The target is a DUF5666 domain-containing protein from Chromatiaceae.

Target sequence: MHAKPFLVLLLGLMPALAWGAPDLVLELDQTQRLIPSNVRYERLGNSVLISGKMVKPVEGRGRILGHAHVQVLTIDGQILAAIEVPLTNFQPSAKSPQRADFATRIDPLPVGARVIRVRYDASGRTGDAGDPP

Starting nanobody, numbered sequentially along the chain: QVQLQESGGGLVQAGGSLRLSCAASGSNVSSYIMGWYRQAPGKEREFVAGISSDGSTSYADSVKGRFTISRDNDTVYLQMNSLKPEDTAVYYCAAGRLMIWRRLPRNAYWGQGTQVTVSS

Predicted starting complex, target first:
Amino acid sequence: MHAKPFLVLLLGLMPALAWGAPDLVLELDQTQRLIPSNVRYERLGNSVLISGKMVKPVEGRGRILGHAHVQVLTIDGQILAAIEVPLTNFQPSAKSPQRADFATRIDPLPVGARVIRVRYDASGRTGDAGDPP
Amino acid sequence: QVQLQESGGGLVQAGGSLRLSCAASGSNVSSYIMGWYRQAPGKEREFVAGISSDGSTSYADSVKGRFTISRDNDTVYLQMNSLKPEDTAVYYCAAGRLMIWRRLPRNAYWGQGTQVTVSS
Repeated sequence: MHAKPFLVLLLGLMPALAWGAPDLVLELDQTQRLIPSNVRYERLGNSVLISGKMVKPVEGRGRILGHAHVQVLTIDGQILAAIEVPLTNFQPSAKSPQRADFATRIDPLPVGARVIRVRYDASGRTGDAGDPP
Repeated sequence: QVQLQESGGGLVQAGGSLRLSCAASGSNVSSYIMGWYRQAPGKEREFVAGISSDGSTSYADSVKGRFTISRDNDTVYLQMNSLKPEDTAVYYCAAGRLMIWRRLPRNAYWGQGTQVTVSS
């Protein structure tokens, strides 16, 4: 059973641009070993907080390693920002033995931002310490 | 800790090409977002091109169509074609966990730079 490789939310939310405040479209990439789940965002002034979980599917294999890769894009797909977010709070779930949390802040949210894309990135080690200040 | 070493700079005639390399070493380097920045004499350092861990790229308008950024695990390349005198600058490699492409990253590792000089 294939996981869904793609969520198509981008064009369905474009019409909101005609009515004011730019709501951000969440684009969740489900093609990787871990699946973004319960992803949400909150604007705080000129910044955005983004949080969610990475969940190992029932048929998934291996330990949780890596990061959440979060990108901010224009509606045309131009990448404005990217961040590698360490995974934390490794916990089992009712349908999967493992999941992990991620949370990050993008400050400032770049001008022209319309899409937040989230995917699992297997590179690196799980739970990397934050980079030095 | 991450260390970055640029190479490939030099003197070239306008219309020519150069390929810059940035070798990165350190833990978890393959997960870093990387980019090239440049600083011409008397000017502020500016974004040139960036590549994220998933291979997605971004370019400054002034180099789009002429420069190509690419990545091979822990090495990042900048192919510079159709070079112009205004491309003359010190080119710096940067790596970090957060990049906002139109801005200098605050918490990035930087290389020492490689000089590119384009003569007319």

The structures and binding effects described here are all model predictions and should not be taken as experimental results.

Is S52->T, in the nanobody's CDR2, harmful or helpful to the complex in round 1?

Prediction: Neither; roughly neutral. The model cannot place the binder reliably with either serine or threonine here, so there are no contacts to compare. The starting design remains the incumbent.

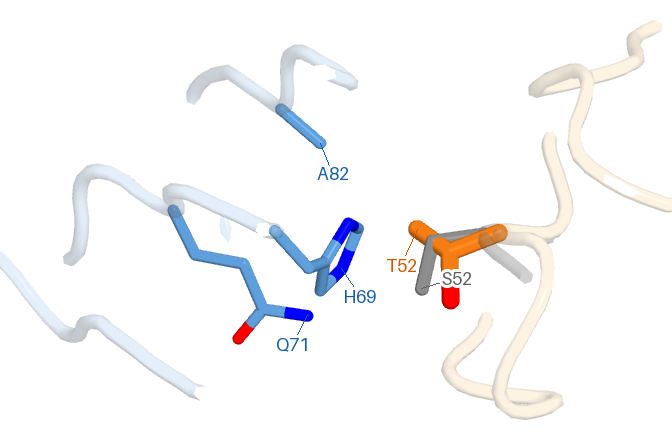
S52->T with target H69, Q71 and A82, showing the old side chain in gray, the new one in orange and the target's residues in blue. In every panel, a dashed line is a polar contact in that particular model; the description keeps to bonds found in a majority of the models.

Do S56->R in CDR2 and W101->F in CDR3 make the nanobody a weaker binder in round 2?

Prediction: No, a far stronger one. A well-defined complex appears where there was none. Binder R56 hydrogen-bonds to target Q71 and lies against I79 and R117, despite sharing the latter's positive charge. Binder F101 rests on target I79 and L80, and its backbone hydrogen-bonds to that of L80. Arginine's reach and the smaller aromatic ring could each help, but their effects cannot be separated. Both mutations enter the incumbent.

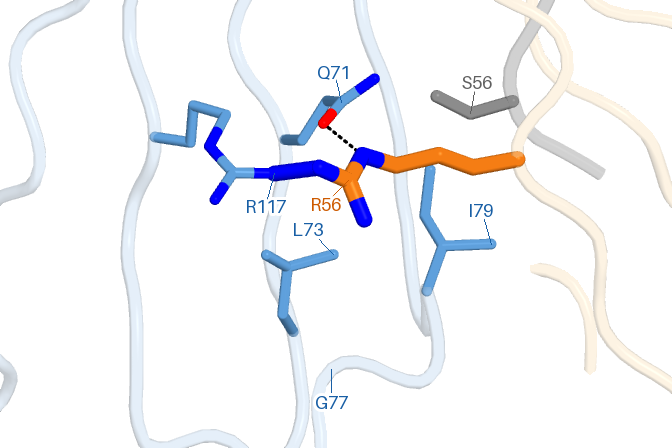
S56->R with target Q71, L73, G77, I79 and R117.

If we introduce S52->T on this background in round 3, should we expect the binder to improve?

Prediction: Yes, improvement is expected. Binder S52 only grazes target H69, Q71, I79 and A82, whereas threonine settles against H69, although binder S58 loses its contact with target I79. The added methyl group probably fills a small gap. A mutation that made no difference without a defined complex can evidently matter once there is one, and T52 is kept.

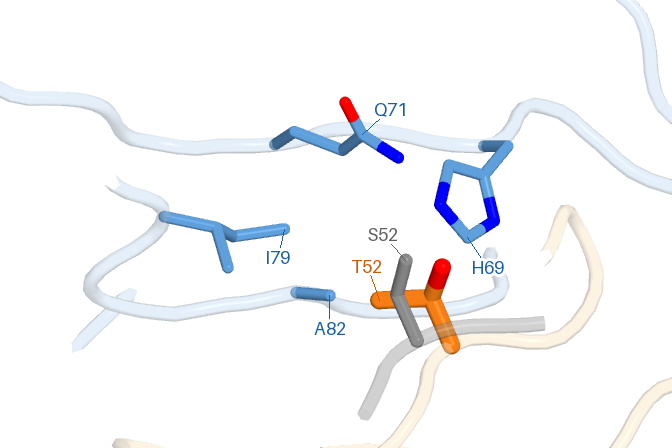
S52->T with target H69, Q71, I79 and A82.

Are R97->E and M99->W, both in CDR3, harmful or helpful in round 4?

Prediction: Very harmful. In the incumbent, binder R97 forms a salt bridge with target D128, a hydrogen bond with H67 and a backbone hydrogen bond with E84, while binder M99 pairs its backbone with target A82. The variant has no dependable binding position at all. Glutamate may be repelled by D128, and tryptophan may crowd the backbone pairing; either could be responsible. Neither is kept.

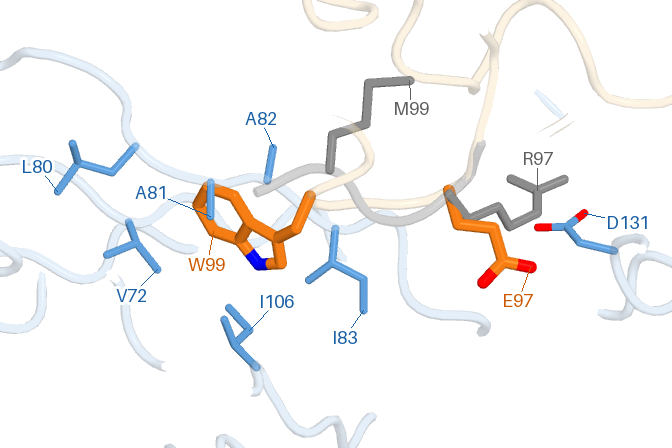
R97->E and M99->W, laid onto the earlier design's pose, with target residues including A82, I83 and D131.

Does L98->M in CDR3 weaken binding in round 5?

Prediction: No, binding is essentially unchanged. Methionine lies against target I83 just as leucine does, though binder N107 no longer leans on target P133. A flexible hydrophobic side chain of similar size seems to serve this contact equally well. The incumbent retains L98.

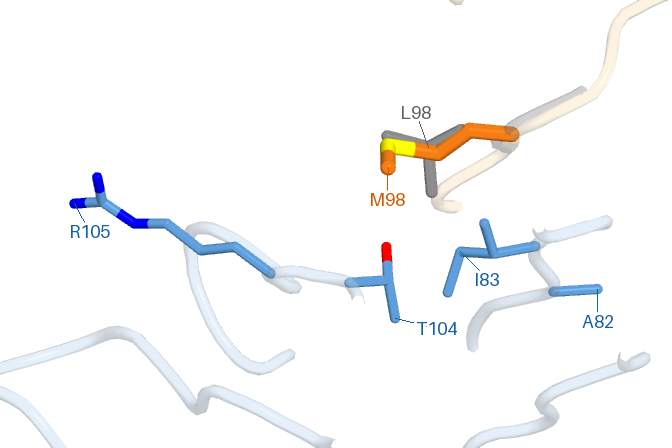
L98->M with target A82, I83, T104 and R105.

Should we expect G96->A in CDR3 to improve the binder in round 6?

Prediction: Yes, expect a gain. Neither residue touches the target consistently, so the contacts do not explain it. Alanine allows fewer backbone conformations than glycine and may steady the neighboring stretch of CDR3 that pairs with the target. A96 joins the incumbent.

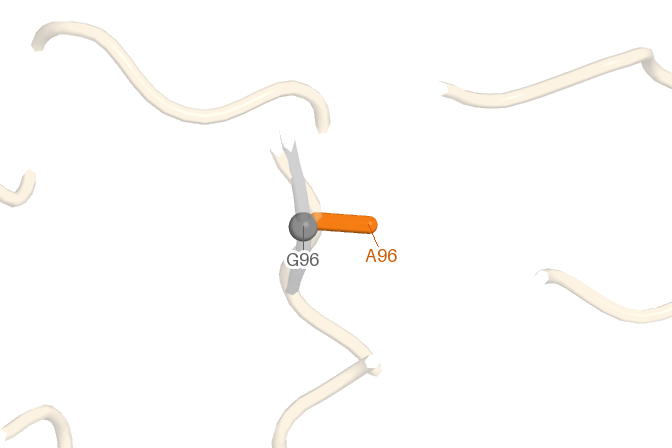
G96->A, with no target residue close enough to be drawn.

Is F101->L in CDR3 harmful or helpful to the complex in round 7?

Prediction: Harmful, by a wide margin. Leucine preserves the contacts with target I79 and L80, including the backbone hydrogen bond, but loses the one phenylalanine now makes with A81. Extra packing of binder D54 on target R119 and binder R56 on target R117 does not compensate. The broad, flat ring probably covers this hydrophobic patch more fully, and F101 stays.

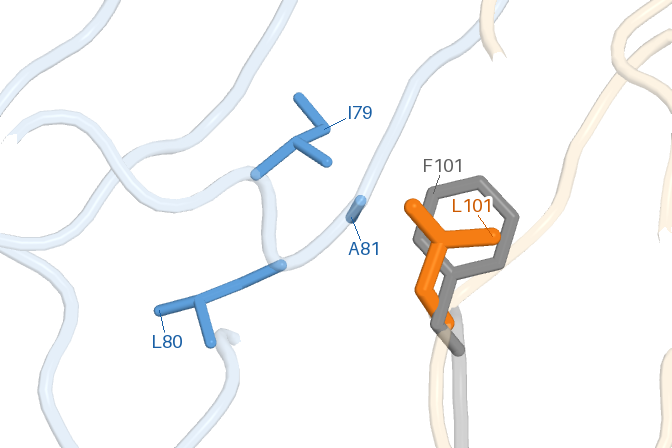
F101->L with target I79, L80 and A81.

Do R56->S in CDR2 and N107->G in CDR3 make for a weaker binder in round 8?

Prediction: Yes, weaker. Binder S56 still touches target I79 but gives up arginine's hydrogen bond to Q71. Binder G107 only brushes target P132, whereas asparagine rests on P132 and P133 and hydrogen-bonds to the P133 backbone. Binder T52 gains packing on target H69, and binder S58 a bond to the target's I79 backbone. These gains, and the removal of a like charge near target R117, apparently fail to offset the two shortened side chains. Their separate costs are unknown, and the incumbent stands.

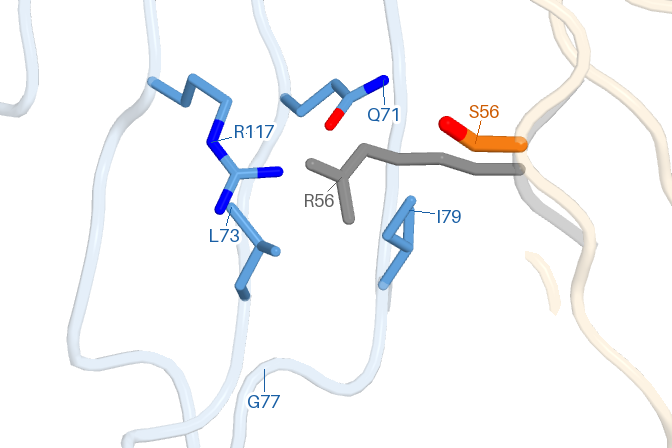
R56->S with target Q71, L73, G77, I79 and R117.

If round 9 introduces S31->K in CDR1 and D54->N in CDR2, should the binder improve?

Prediction: No, expect a steep decline. Binder position 31 trades its contact with target S123 for packing on H67 and a salt bridge with D131. Binder N54 keeps the hydrogen bond to target Q71 but, being neutral, loses the salt bridge with R119. Binder N28 also lets go of target G124 and R125. The new ion pair may not repay the lost one and the disturbed CDR1 contacts. Both mutations are dropped.

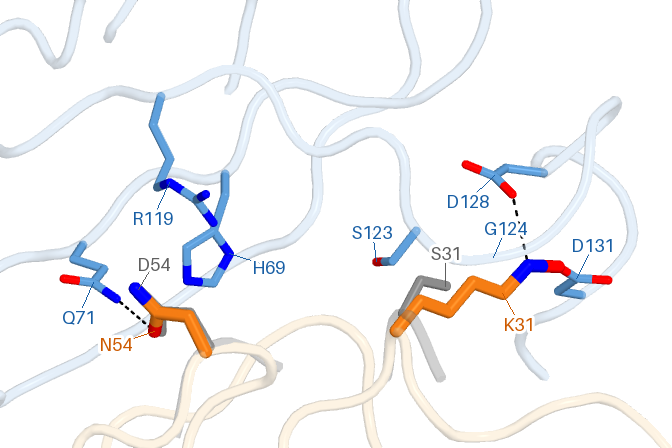
S31->K and D54->N with target residues including Q71, R119, S123 and D131.

Does I100->Y in CDR3 harm or help the complex in round 10?

Prediction: It harms it severely. Both side chains sit against target A81, I106, P108 and P110, and tyrosine adds hydrogen bonds to the backbone of D107 and P108. Binder T52, D54 and F101 gain packing too, so the contacts alone do not account for the decline. This nonpolar pocket may simply suit compact isoleucine better than a long ring with a polar tip. I100 remains.

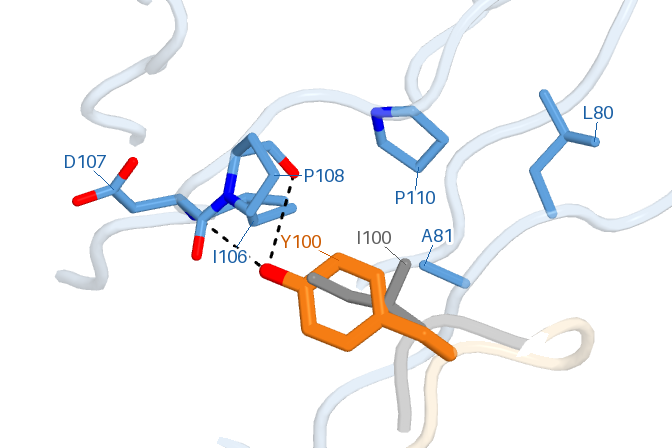
I100->Y with target L80, A81, I106, D107, P108 and P110.

Does M99->V in CDR3 make the nanobody a weaker binder in round 11?

Prediction: Yes, weaker. The backbone hydrogen bond with target A82 survives, but binder I100 loses contact with target A81, and binder N28 loses its hydrogen bonds to target R125 and D128. Valine branches close to the backbone and may shift how the loops sit, an indirect effect. The incumbent keeps M99.

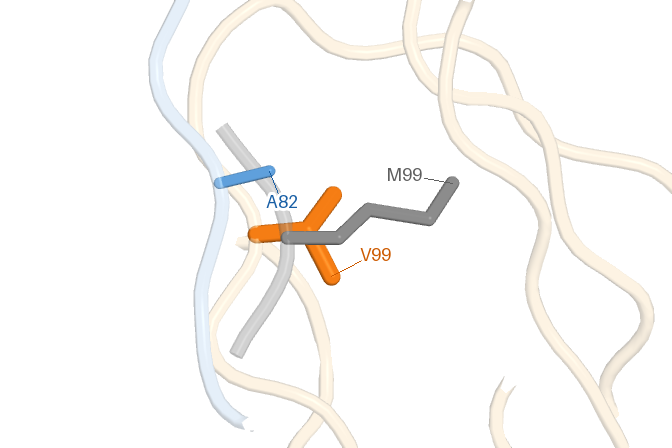
M99->V with target A82.

Can we expect an improvement from T52->Q in CDR2 in round 12?

Prediction: No, a large decline is expected. In the present incumbent, binder T52 only skims target H69, Q71, I79 and A82. Glutamine hydrogen-bonds to H69 and Q71 and presses against both, as well as A82, which binder F101 now also touches. These added contacts do not explain the result. Perhaps the space admits threonine's methyl group but takes a longer polar chain only with strain. T52 is retained.

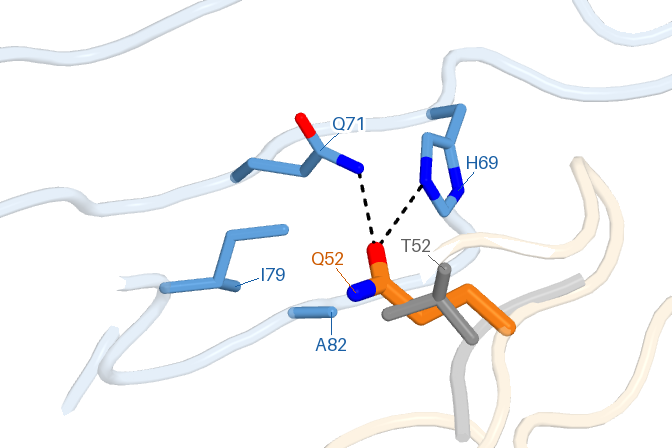
T52->Q with target H69, Q71, I79 and A82.

Is L98->I in CDR3 harmful or helpful in round 13?

Prediction: Harmful. Isoleucine still meets target I83, but binder N28 loses its packing on target R125, and binder N107 its hydrogen bond to the target's P133 backbone. Since methionine is tolerated here, the difficulty may be branching next to the backbone, which isoleucine has and the other two lack. L98 stays.

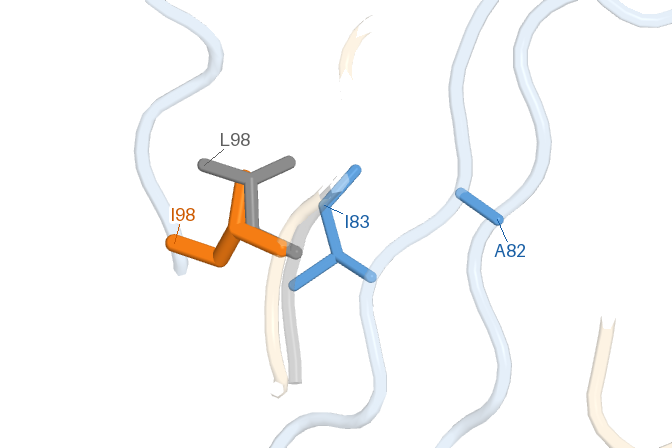
L98->I with target A82 and I83.

Do S27->T in CDR1 and D54->N in CDR2 weaken binding in round 14?

Prediction: Yes, they do. Binder S27 has no lasting contact, and threonine only grazes target G127. Binder N54 again holds target Q71 but forfeits the salt bridge with R119, while binder N28 moves from target R125 to the T126 backbone. Two declines involving D54->N suggest that the negative charge matters, although that mutation is never tested alone. The incumbent is unchanged.

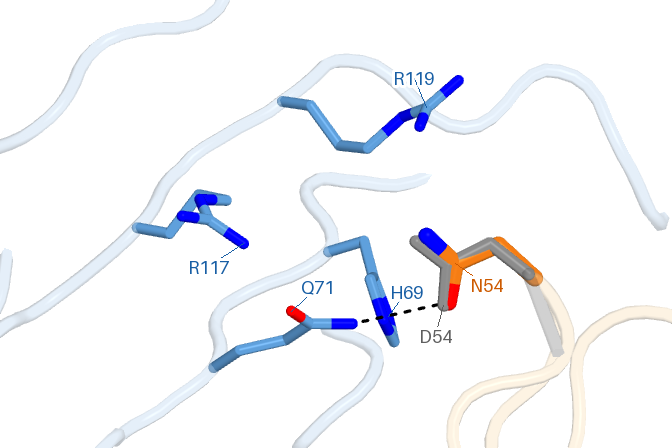
D54->N with target H69, Q71, R117 and R119.

If we introduce T57->W in CDR2 in round 15, should we expect the binder to improve?

Prediction: No, expect no meaningful change. Threonine and tryptophan alike make only glancing contact with target I79. The side chain probably points away from the interface, where extra bulk has little to offer. T57 remains.

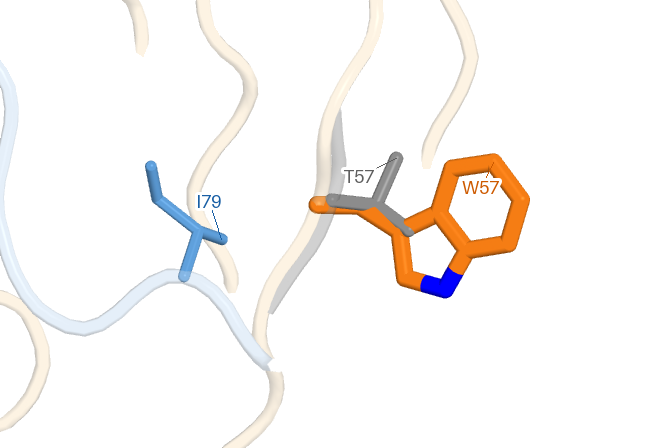
T57->W with target I79.

Are Y32->A in CDR1 and I100->T in CDR3 harmful or helpful in round 16?

Prediction: Strongly harmful. The model can no longer settle on a complex. Binder I100 fills the pocket of target A81, I106, P108 and P110, for which smaller, polar threonine is probably a poor match. Binder Y32 has no stable target contact but may support the nanobody's own loops, so either mutation could contribute. Neither is carried forward.

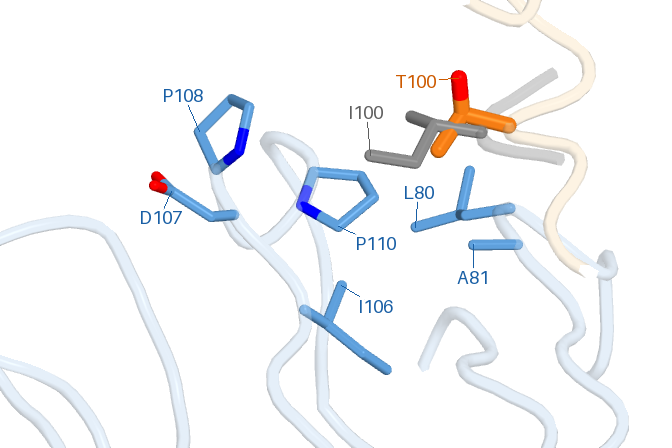
I100->T with target L80, A81, I106, D107, P108 and P110.

The best design overall is the incumbent from round 6, carrying S52->T, S56->R, G96->A and W101->F. It has a confidently modelled interface and is predicted to bind far better than the starting nanobody.

Final sequence: QVQLQESGGGLVQAGGSLRLSCAASGSNVSSYIMGWYRQAPGKEREFVAGITSDGRTSYADSVKGRFTISRDNDTVYLQMNSLKPEDTAVYYCAAARLMIFRRLPRNAYWGQGTQVTVSS

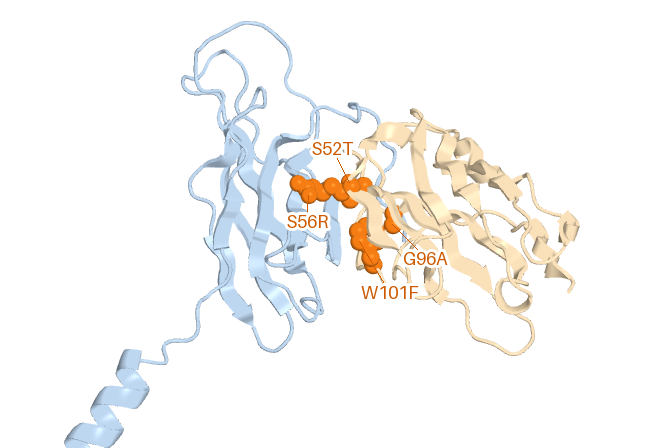
The whole final complex, with the target in pale blue, the binder in pale orange and the side chains that differ from the start as orange spheres.

What does this target want from a binder?

The predictions favor a CDR3 that runs alongside a target strand, with binder R97, M99 and F101 pairing their backbones with target E84, A82 and L80. Along it, they favor leucine or methionine at 98 against target I83, methionine over valine at 99, isoleucine at 100 in the pocket by target I106, P108 and P110, and phenylalanine at 101 over target I79 to A81. Just before this stretch, alanine is preferred to glycine at 96.

Around that core, the favored design matches charges, with binder R97 facing target D128 and binder D54 facing target R119, although neither pairing is tested in isolation. Binder D54 and R56 hydrogen-bond to target Q71, binder S53 to target E84 and D121, and binder N28 and N107 hold the target's loop residues around R125 and P133. Binder position 52 does best with a small threonine.

The predictions argue against glutamine at 52, tyrosine at 100, leucine at 101, and branching next to the backbone at 98 or 99, while bulk at 57 gains nothing. Above all, they favor side chains that fit the available space over ones that merely add contacts.